# Side-chain swaps in a nanobody against Streptomyces ribosomal protein L7/L12

The nanobody covers a surface of the Streptomyces 50S ribosomal protein L7/L12 made up of a strand and the helices and loops around it. Hydrophobic side chains lie there among charged groups and exposed backbone.

Target sequence: MTVEYLIAICDDIPHDVLLIAPGPDPLAVAQAVRRLSGLSLWRSKLLVDQAPVVILECIPEDAATLAATALREAGAKAEVRQQPQ

Starting nanobody: QVQLVESGGGLVQPGRSLRLSCAASGYDVDVRSMAWYRQAPGKQRELVASISNLGYTRYADSVKGRFTISRDNGKNTVYLQMNSLKPEDTAVYYCNVGRNEYWGQGTQVTVSS

Here is the predicted structure of the unmutated complex.
Amino acid sequence: MTVEYLIAICDDIPHDVLLIAPGPDPLAVAQAVRRLSGLSLWRSKLLVDQAPVVILECIPEDAATLAATALREAGAKAEVRQQPQ
Amino acid sequence: QVQLVESGGGLVQPGRSLRLSCAASGYDVDVRSMAWYRQAPGKQRELVASISNLGYTRYADSVKGRFTISRDNGKNTVYLQMNSLKPEDTAVYYCNVGRNEYWGQGTQVTVSS
């Protein structure tokens, strides 16, 4: 598997995306995590099973908001949290 | 279990470049951010640069345009390319994985005539 880095410069305070609970369909949530993180489906499922868990670290607020929305659309409870400085 | 091995520090003249490396072993850093911090004598440790697993970067204002953080997930390694070095960049540079989990032992960078 080839992972390409997105080159992005962020001047905003970085944010984390927290998966609070997977909801009724943890596999759908794992597929969302795979798309958001680039992890394999198996790694994504293991991560989801650890909820509450941080699934994305140190990303811009806009990206974190989109990620949380995708998780909620899959049925999860998710939050965006500002990193302390 | 996680080990961070830093390299690339040294003594250089102002205006020159150094490249720091930090290789992580004992754990896959796949969702973690990686970062470089520095601490000069008499000062608090400060963030220099960070990079998410997806490549989002953040830089201290004092190094923007001169330093570049990058990572190679295939080698579990984070790099700091430091160009146009100034005496004010003199510090011990620390590698960090996750905000509070793992730190390297530090590598000295000294910029002096």
């Amino acid at each position: 598997m080839t992972v390409e880095y997105l080159i992005a410069i962020c001047d905003d305070i970085p944010h984390d995306v927290l998966l609070i609970a997977p909801g009724p369909d943890p596999l759908a949530v794992a597929q969302a995590v795979r798309r958001l993180s680039g992890l394999s489906l198996w790694r994504s499922k293991l991560l989801v099973d650890q909820a509450p868990v941080v699934i994305l670290e140190c990303i811009p607020e806009d990206a974190a908001t989109l990620a949380a929305t995708a998780l909620r659309e899959a049925g999860a409870k998710a939050e965006v949290r500002q990193q302390p400085q | 279990q996680v080990q961070l091995v830093e390299s690339g520090g040294g003594l250089v003249q102002p205006g020159r470049s150094l490249r720091l490396s930090c290789a992580a072993s004992g754990y896959d850093v796949d969702v973690r951010s990686m970062a470089w911090y520095r601490q000069a004598p008499g000062k608090q440790r400060e963030l220099v640069a960070s990079i998410s697993n997806l490549g989002y970067t953040r830089y201290a204002d004092s190094v923007k345009g001169r330093f570049t953080i990058s990572r190679d997930n295939g080698k579990n390694t984070v790099y700091l390319q430091m160009n146009s070095l100034k005496p004010e960049d003199t510090a011990v540079y620390y590698c960090n994985v996750g905000r509070n989990e793992y730190w390297g032992q530090g590598t000295q960078v000294t910029v002096s005539s």

Numbering is sequential along each chain and follows no antibody scheme, and residues belong to the binder unless marked as the target's. All structures and effects on binding are computed rather than measured. Each mutant is built on and compared with the current lead, initially the starting nanobody.

## 1. S50N/Y56A

In CDR2, S50 grazes target C58, while Y56 rests against target A8, I59 and P60. Introduced into this binder, S50N/Y56A is a predicted setback for binding and is dropped. The mutant cannot be placed reliably on the target. Loss of the aromatic ring is a plausible cause, but the swaps are not separated.

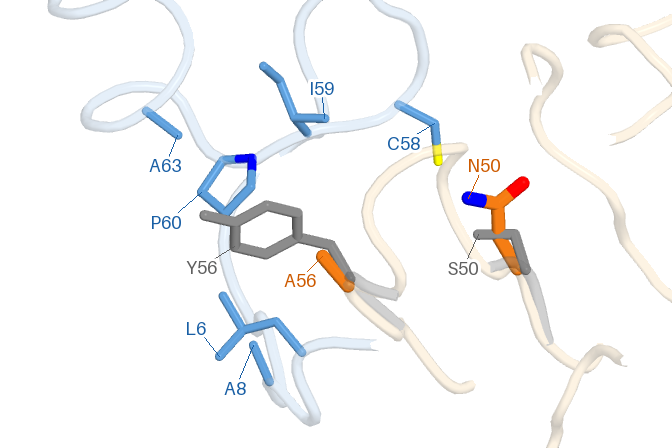
S50N/Y56A is laid onto the earlier design's pose near target A8, C58, I59 and P60, with old side chains gray, new ones orange and target residues blue. Dashes in these pictures mark polar contacts in a single prediction; the description keeps to bonds found in a majority of the models.

## 2. D28G/V31I

In CDR1, D28 has no steady partner and V31 lies against target L39. The mutant is predicted to bind more strongly than the current lead and replaces it. I31 reaches both target L39 and L47, while G28 brushes target R43. The extra methyl group may fill this hydrophobic patch better, though removing the aspartate could also contribute.

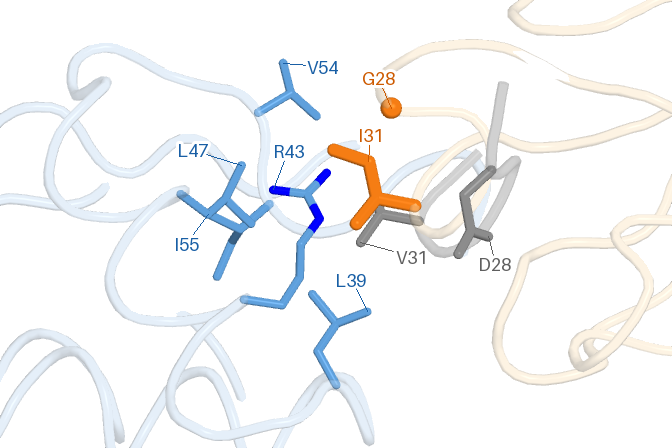
D28G/V31I is shown with target L39, R43 and L47.

## 3. S33R/Y56N

S33 in CDR1 hydrogen-bonds to target E57 through both backbone and side chain, and Y56 contacts target I59 and P60. Against the target, this mutant is expected to perform far worse than the current lead. No reliable pose emerges. Arginine may crowd the target strand, and asparagine offers little of tyrosine's packing surface.

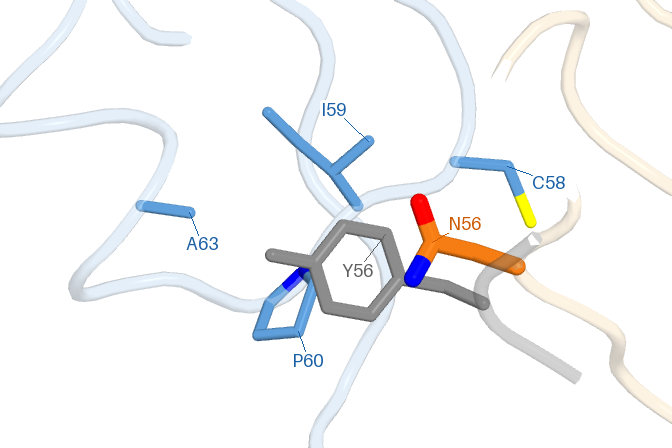
Y56N is shown with target C58, I59, P60 and A63.

## 4. N53R

N53 in CDR2 only skims target S37 and L56. Modelled in complex with the target, the mutant appears to be a far stronger binder and becomes the current lead. R53 hydrogen-bonds to the backbone of target S37 and G38 and lies along target L39, while Y56 gains contact with target A63. Arginine probably suits this helix end because it is long enough to reach exposed carbonyls while its aliphatic stem covers the leucine.

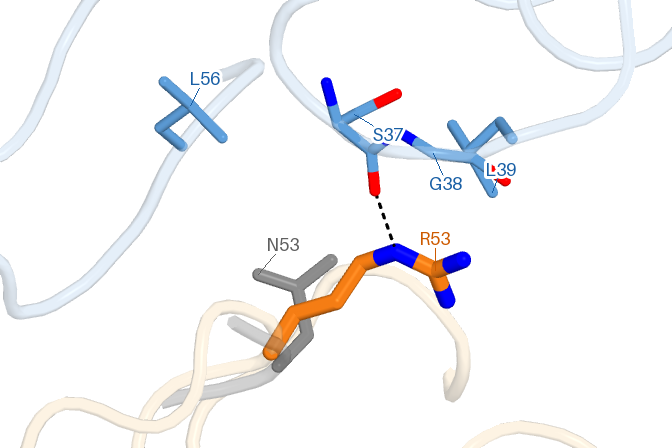
N53R is shown with target S37, G38, L39 and L56.

## 5. S52D

S52 in CDR2 lightly touches target E57, C58 and I59. In this binder, S52D is a large predicted setback. D52 packs against target I59, and R99 in CDR3 trades its packing against target E57 for a hydrogen bond to target Q83. The likely cost is a partly buried carboxylate near the acidic target E57.

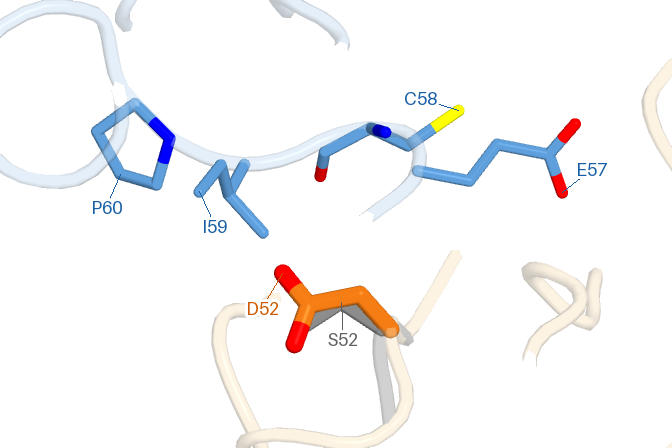
S52D is shown with target E57, C58 and I59.

## 6. S33A/R53N

S33 hydrogen-bonds to target E57, and R53 to the backbone of target S37 and G38. The mutant is computed to bind far less strongly than the current lead. A33 keeps the backbone bond and packing but lacks the hydroxyl's bond, and N53 returns to glancing contact. Undoing N53R could explain much of the loss, so the cost of alanine is uncertain.

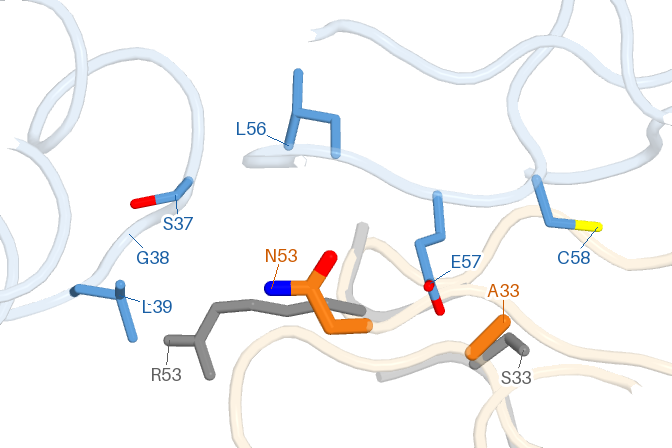
S33A/R53N is shown with target S37, G38, L39, E57 and C58.

## 7. G28Q/I31L

G28 brushes target R43, and I31 sits against target L39 and L47. The mutant's predicted performance falls far below that of the current lead. Q28 finds no steady partner and L31 touches both leucines, but hydrogen bonds from Y27 to target Q50 and from S33 to target E57 disappear. Losing glycine's flexibility or moving the branch point at position 31 may shift CDR1.

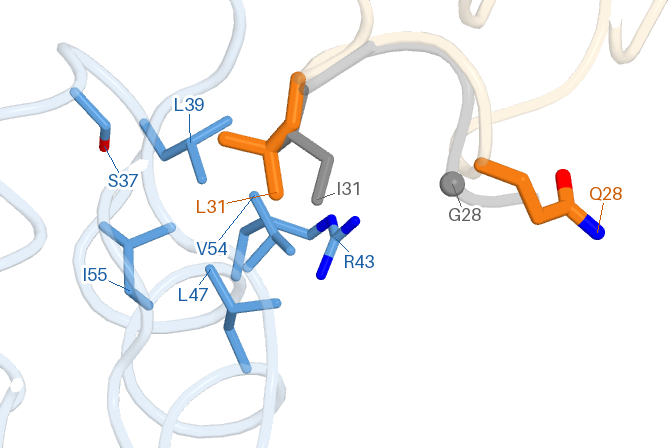
G28Q/I31L is shown with target L39, R43 and L47.

## 8. D30G/S52R

D30 in CDR1 forms a salt bridge with target R43 and contacts target L39, while S52 skims the target strand. Modelled with the target, the mutant seems a far weaker binder. It has no dependable pose. Glycine cannot form the salt bridge, and arginine may be too large for position 52.

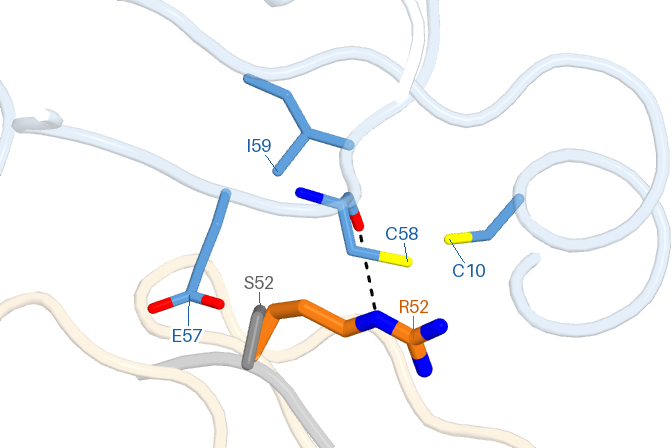
S52R is shown with target C10, E57, C58 and I59.

## 9. G28V/L54E

G28 lightly touches target R43, and L54 in CDR2 rests on target S37 and L56. Together, these swaps are a predicted setback for binding. V28 still only grazes target R43, and E54 retains just target L56. Among other rearrangements, Y27 loses its hydrogen bond to target Q50 and R99 its salt bridge with target E57. A carboxylate probably suits the target leucine poorly, although valine may also disturb CDR1.

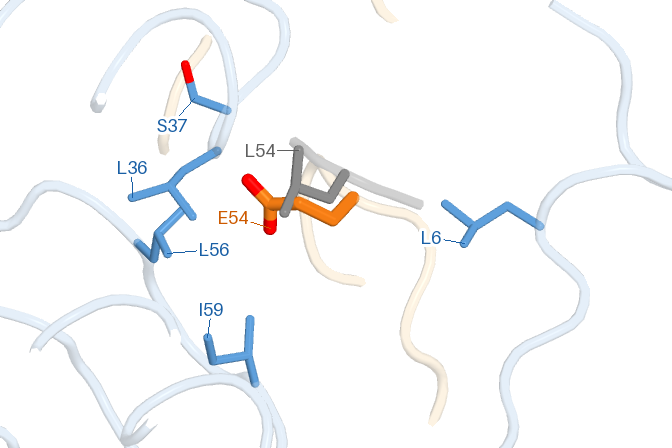
L54E is shown with target L36, S37 and L56.

## 10. D30H/S33I

D30 pairs with target R43, and the S33 hydroxyl bonds to target E57. Predicted binding is far weaker for the mutant than for the current lead. H30 makes only faint contact, I33 keeps the backbone bond and packing, and Y56 loses target A63. The missing salt bridge and hydroxyl bond are both plausible causes.

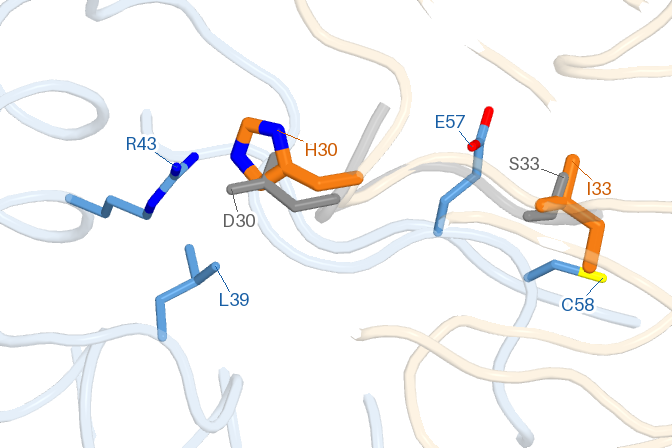
D30H/S33I is shown with target L39, R43, E57 and C58.

## 11. D30L

This swap changes only D30, which packs against target L39 and R43 and pairs with the latter's charge. Against the target, the mutant is predicted to perform far worse than the current lead. L30 preserves the packing but not the salt bridge, and S33 loses its packing against target E57. Because leucine is roughly aspartate's shape, the result points to charge as the important property here.

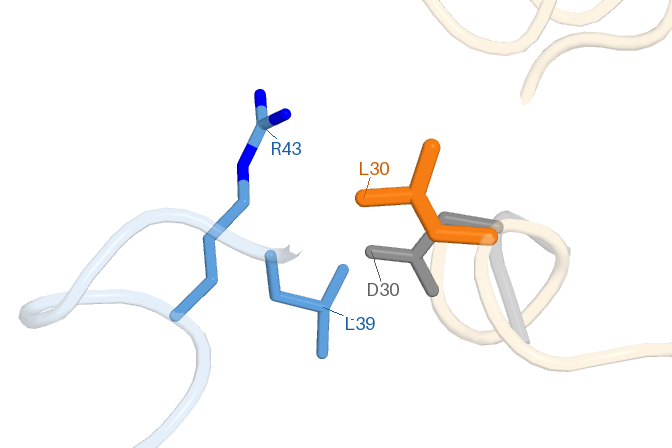
D30L is shown with target L39 and R43.

## 12. R53P/R58N

Both CDR2 arginines bond to target backbone, R53 at target S37 and G38 and R58 at target D12. R58 also leans on target P14. As modelled, the mutant appears to bind far more weakly, and its placement is uncertain. Proline donates no hydrogen bond and constrains the loop, while asparagine may be too short to stand in for R58.

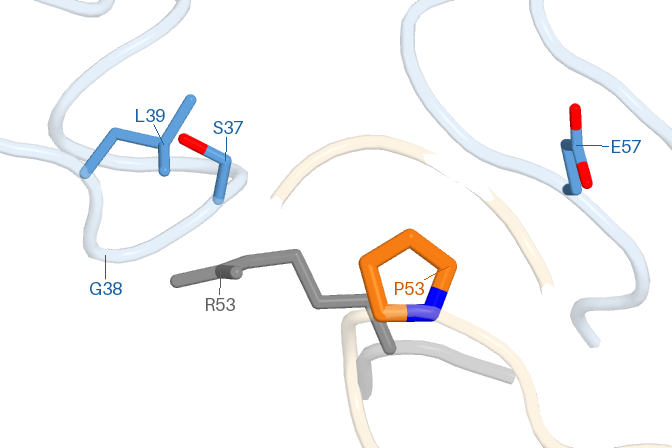
R53P is shown with target S37, G38 and L39.

## 13. D30I/R58G

D30 engages target L39 and R43, and R58 engages target D12 and P14. Introduced together, the swaps are a large computed setback. No trustworthy pose is available. Given D30L, losing the charge at position 30 could suffice, leaving the contribution of R58 unresolved.

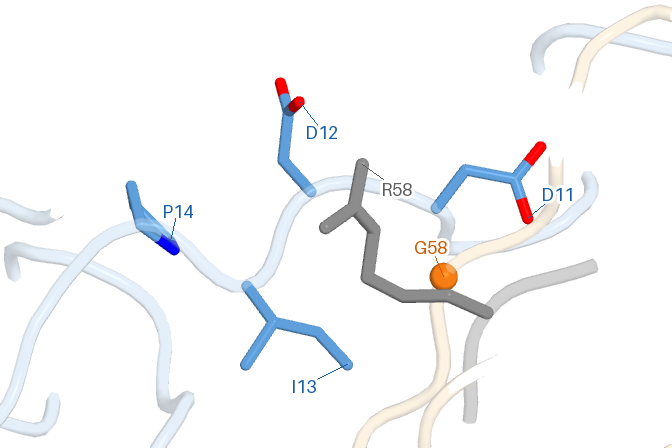
R58G is shown with target D11, D12, I13 and P14.

## 14. R32G

R32 in CDR1 forms a salt bridge with target E57. The mutant is expected to bind less strongly than the current lead. G32 scarcely reaches the glutamate, and R99 loses contact with target C58. The charge pair appears useful, though removing it costs less than replacing D30.

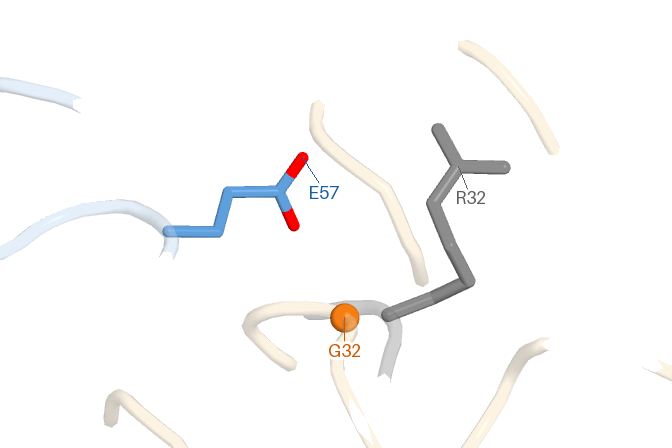
R32G is shown with target E57.

## 15. Y27T/R53F

Y27 in CDR1 hydrogen-bonds to target Q50, and R53 contacts target S37, G38 and L39. In the prediction, the mutant performs far worse than the current lead. T27 has no steady contact, and F53 merely rests on target S37. D30 also loses target L39, and R99 loses target E57. The lost hydrogen bonds probably matter, since threonine is short and a phenyl ring cannot replace arginine's donors.

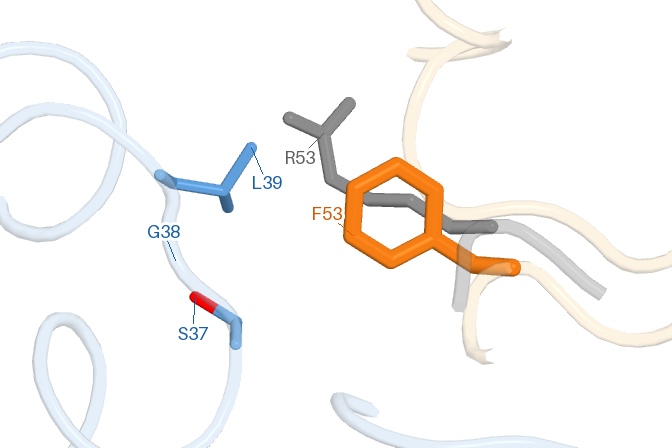
R53F is shown with target S37, G38 and L39.

## 16. T57M/R99S

In the current lead, T57 in CDR2 has no steady contact. R99 forms salt bridges with target D16 and E57 and also touches target C58 and Q83. Modelled in the complex, the mutant seems a stronger binder and becomes the current lead.

M57 makes backbone-to-backbone hydrogen bonds with target A8 and C10 and packs against target A8, while S99 hydrogen-bonds to target Q83. Y56 gains packing with target C10, Y59 with target I9, and R32 with target E57. Closer pairing with the target loop may outweigh the lost salt bridges, but neither swap can be credited alone.

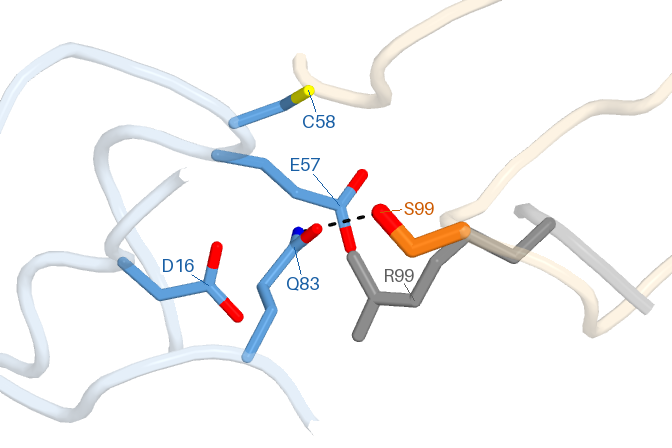
R99S is shown with target D16, E57, C58 and Q83.

## 17. R32K/R53K

R32 pairs with target E57, and R53 bonds to the backbone of target S37 and G38. Introduced into this binder, R32K/R53K is a predicted setback and is dropped. K32 hardly touches target E57, K53 keeps only the packing against target L39, and E101 now sits near the like-charged target E57. Positive charge alone seems insufficient, perhaps because lysine lacks arginine's broad, flat array of donors.

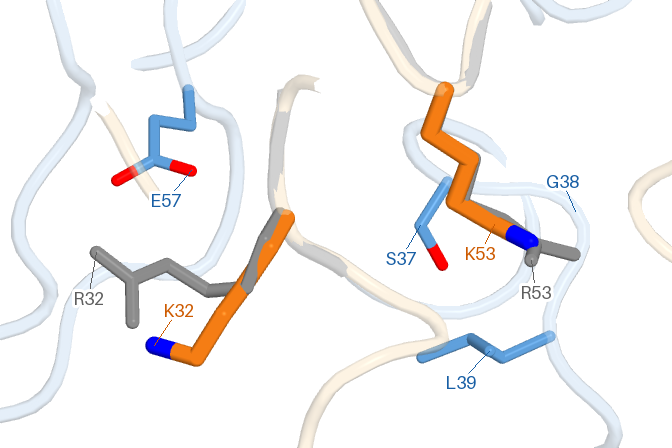
R32K/R53K is shown with target S37, G38, L39 and E57.

## What the target wants from a binder

The best design is mutant 16, which carries D28G/V31I/N53R/T57M/R99S. It is predicted to bind far better than the starting nanobody, with a confidently modelled interface.

Final sequence: QVQLVESGGGLVQPGRSLRLSCAASGYGVDIRSMAWYRQAPGKQRELVASISRLGYMRYADSVKGRFTISRDNGKNTVYLQMNSLKPEDTAVYYCNVGSNEYWGQGTQVTVSS

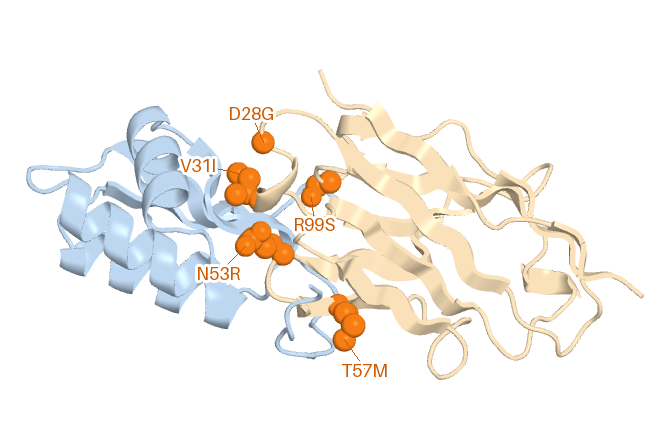
The final complex is shown with the target pale blue, the binder pale orange and the side chains that differ from the start as orange spheres.

The predictions favor polar groups matched to specific partners. Single swaps give the clearest support for aspartate at 30 facing target R43, arginine at 53 reaching the backbone of target S37 and G38, arginine at 32 facing target E57, and a small, neutral serine at 52.

Combined swaps more tentatively favor glycine at 28, isoleucine at 31 against target L39 and L47, and the hydrogen-bonding Y27 and S33. In CDR2 they favor L54 and Y56 for packing and R58 at the target loop, along with M57 beside that loop when accompanied by S99 in CDR3.

The predictions argue against removing the negative charge at 30, adding charge or bulk at 52, and replacing the arginines at 32 and 53, even with a pair of lysines. Bulky residues at 33 and an acid at 54 also look unfavorable, though each appears only alongside another swap.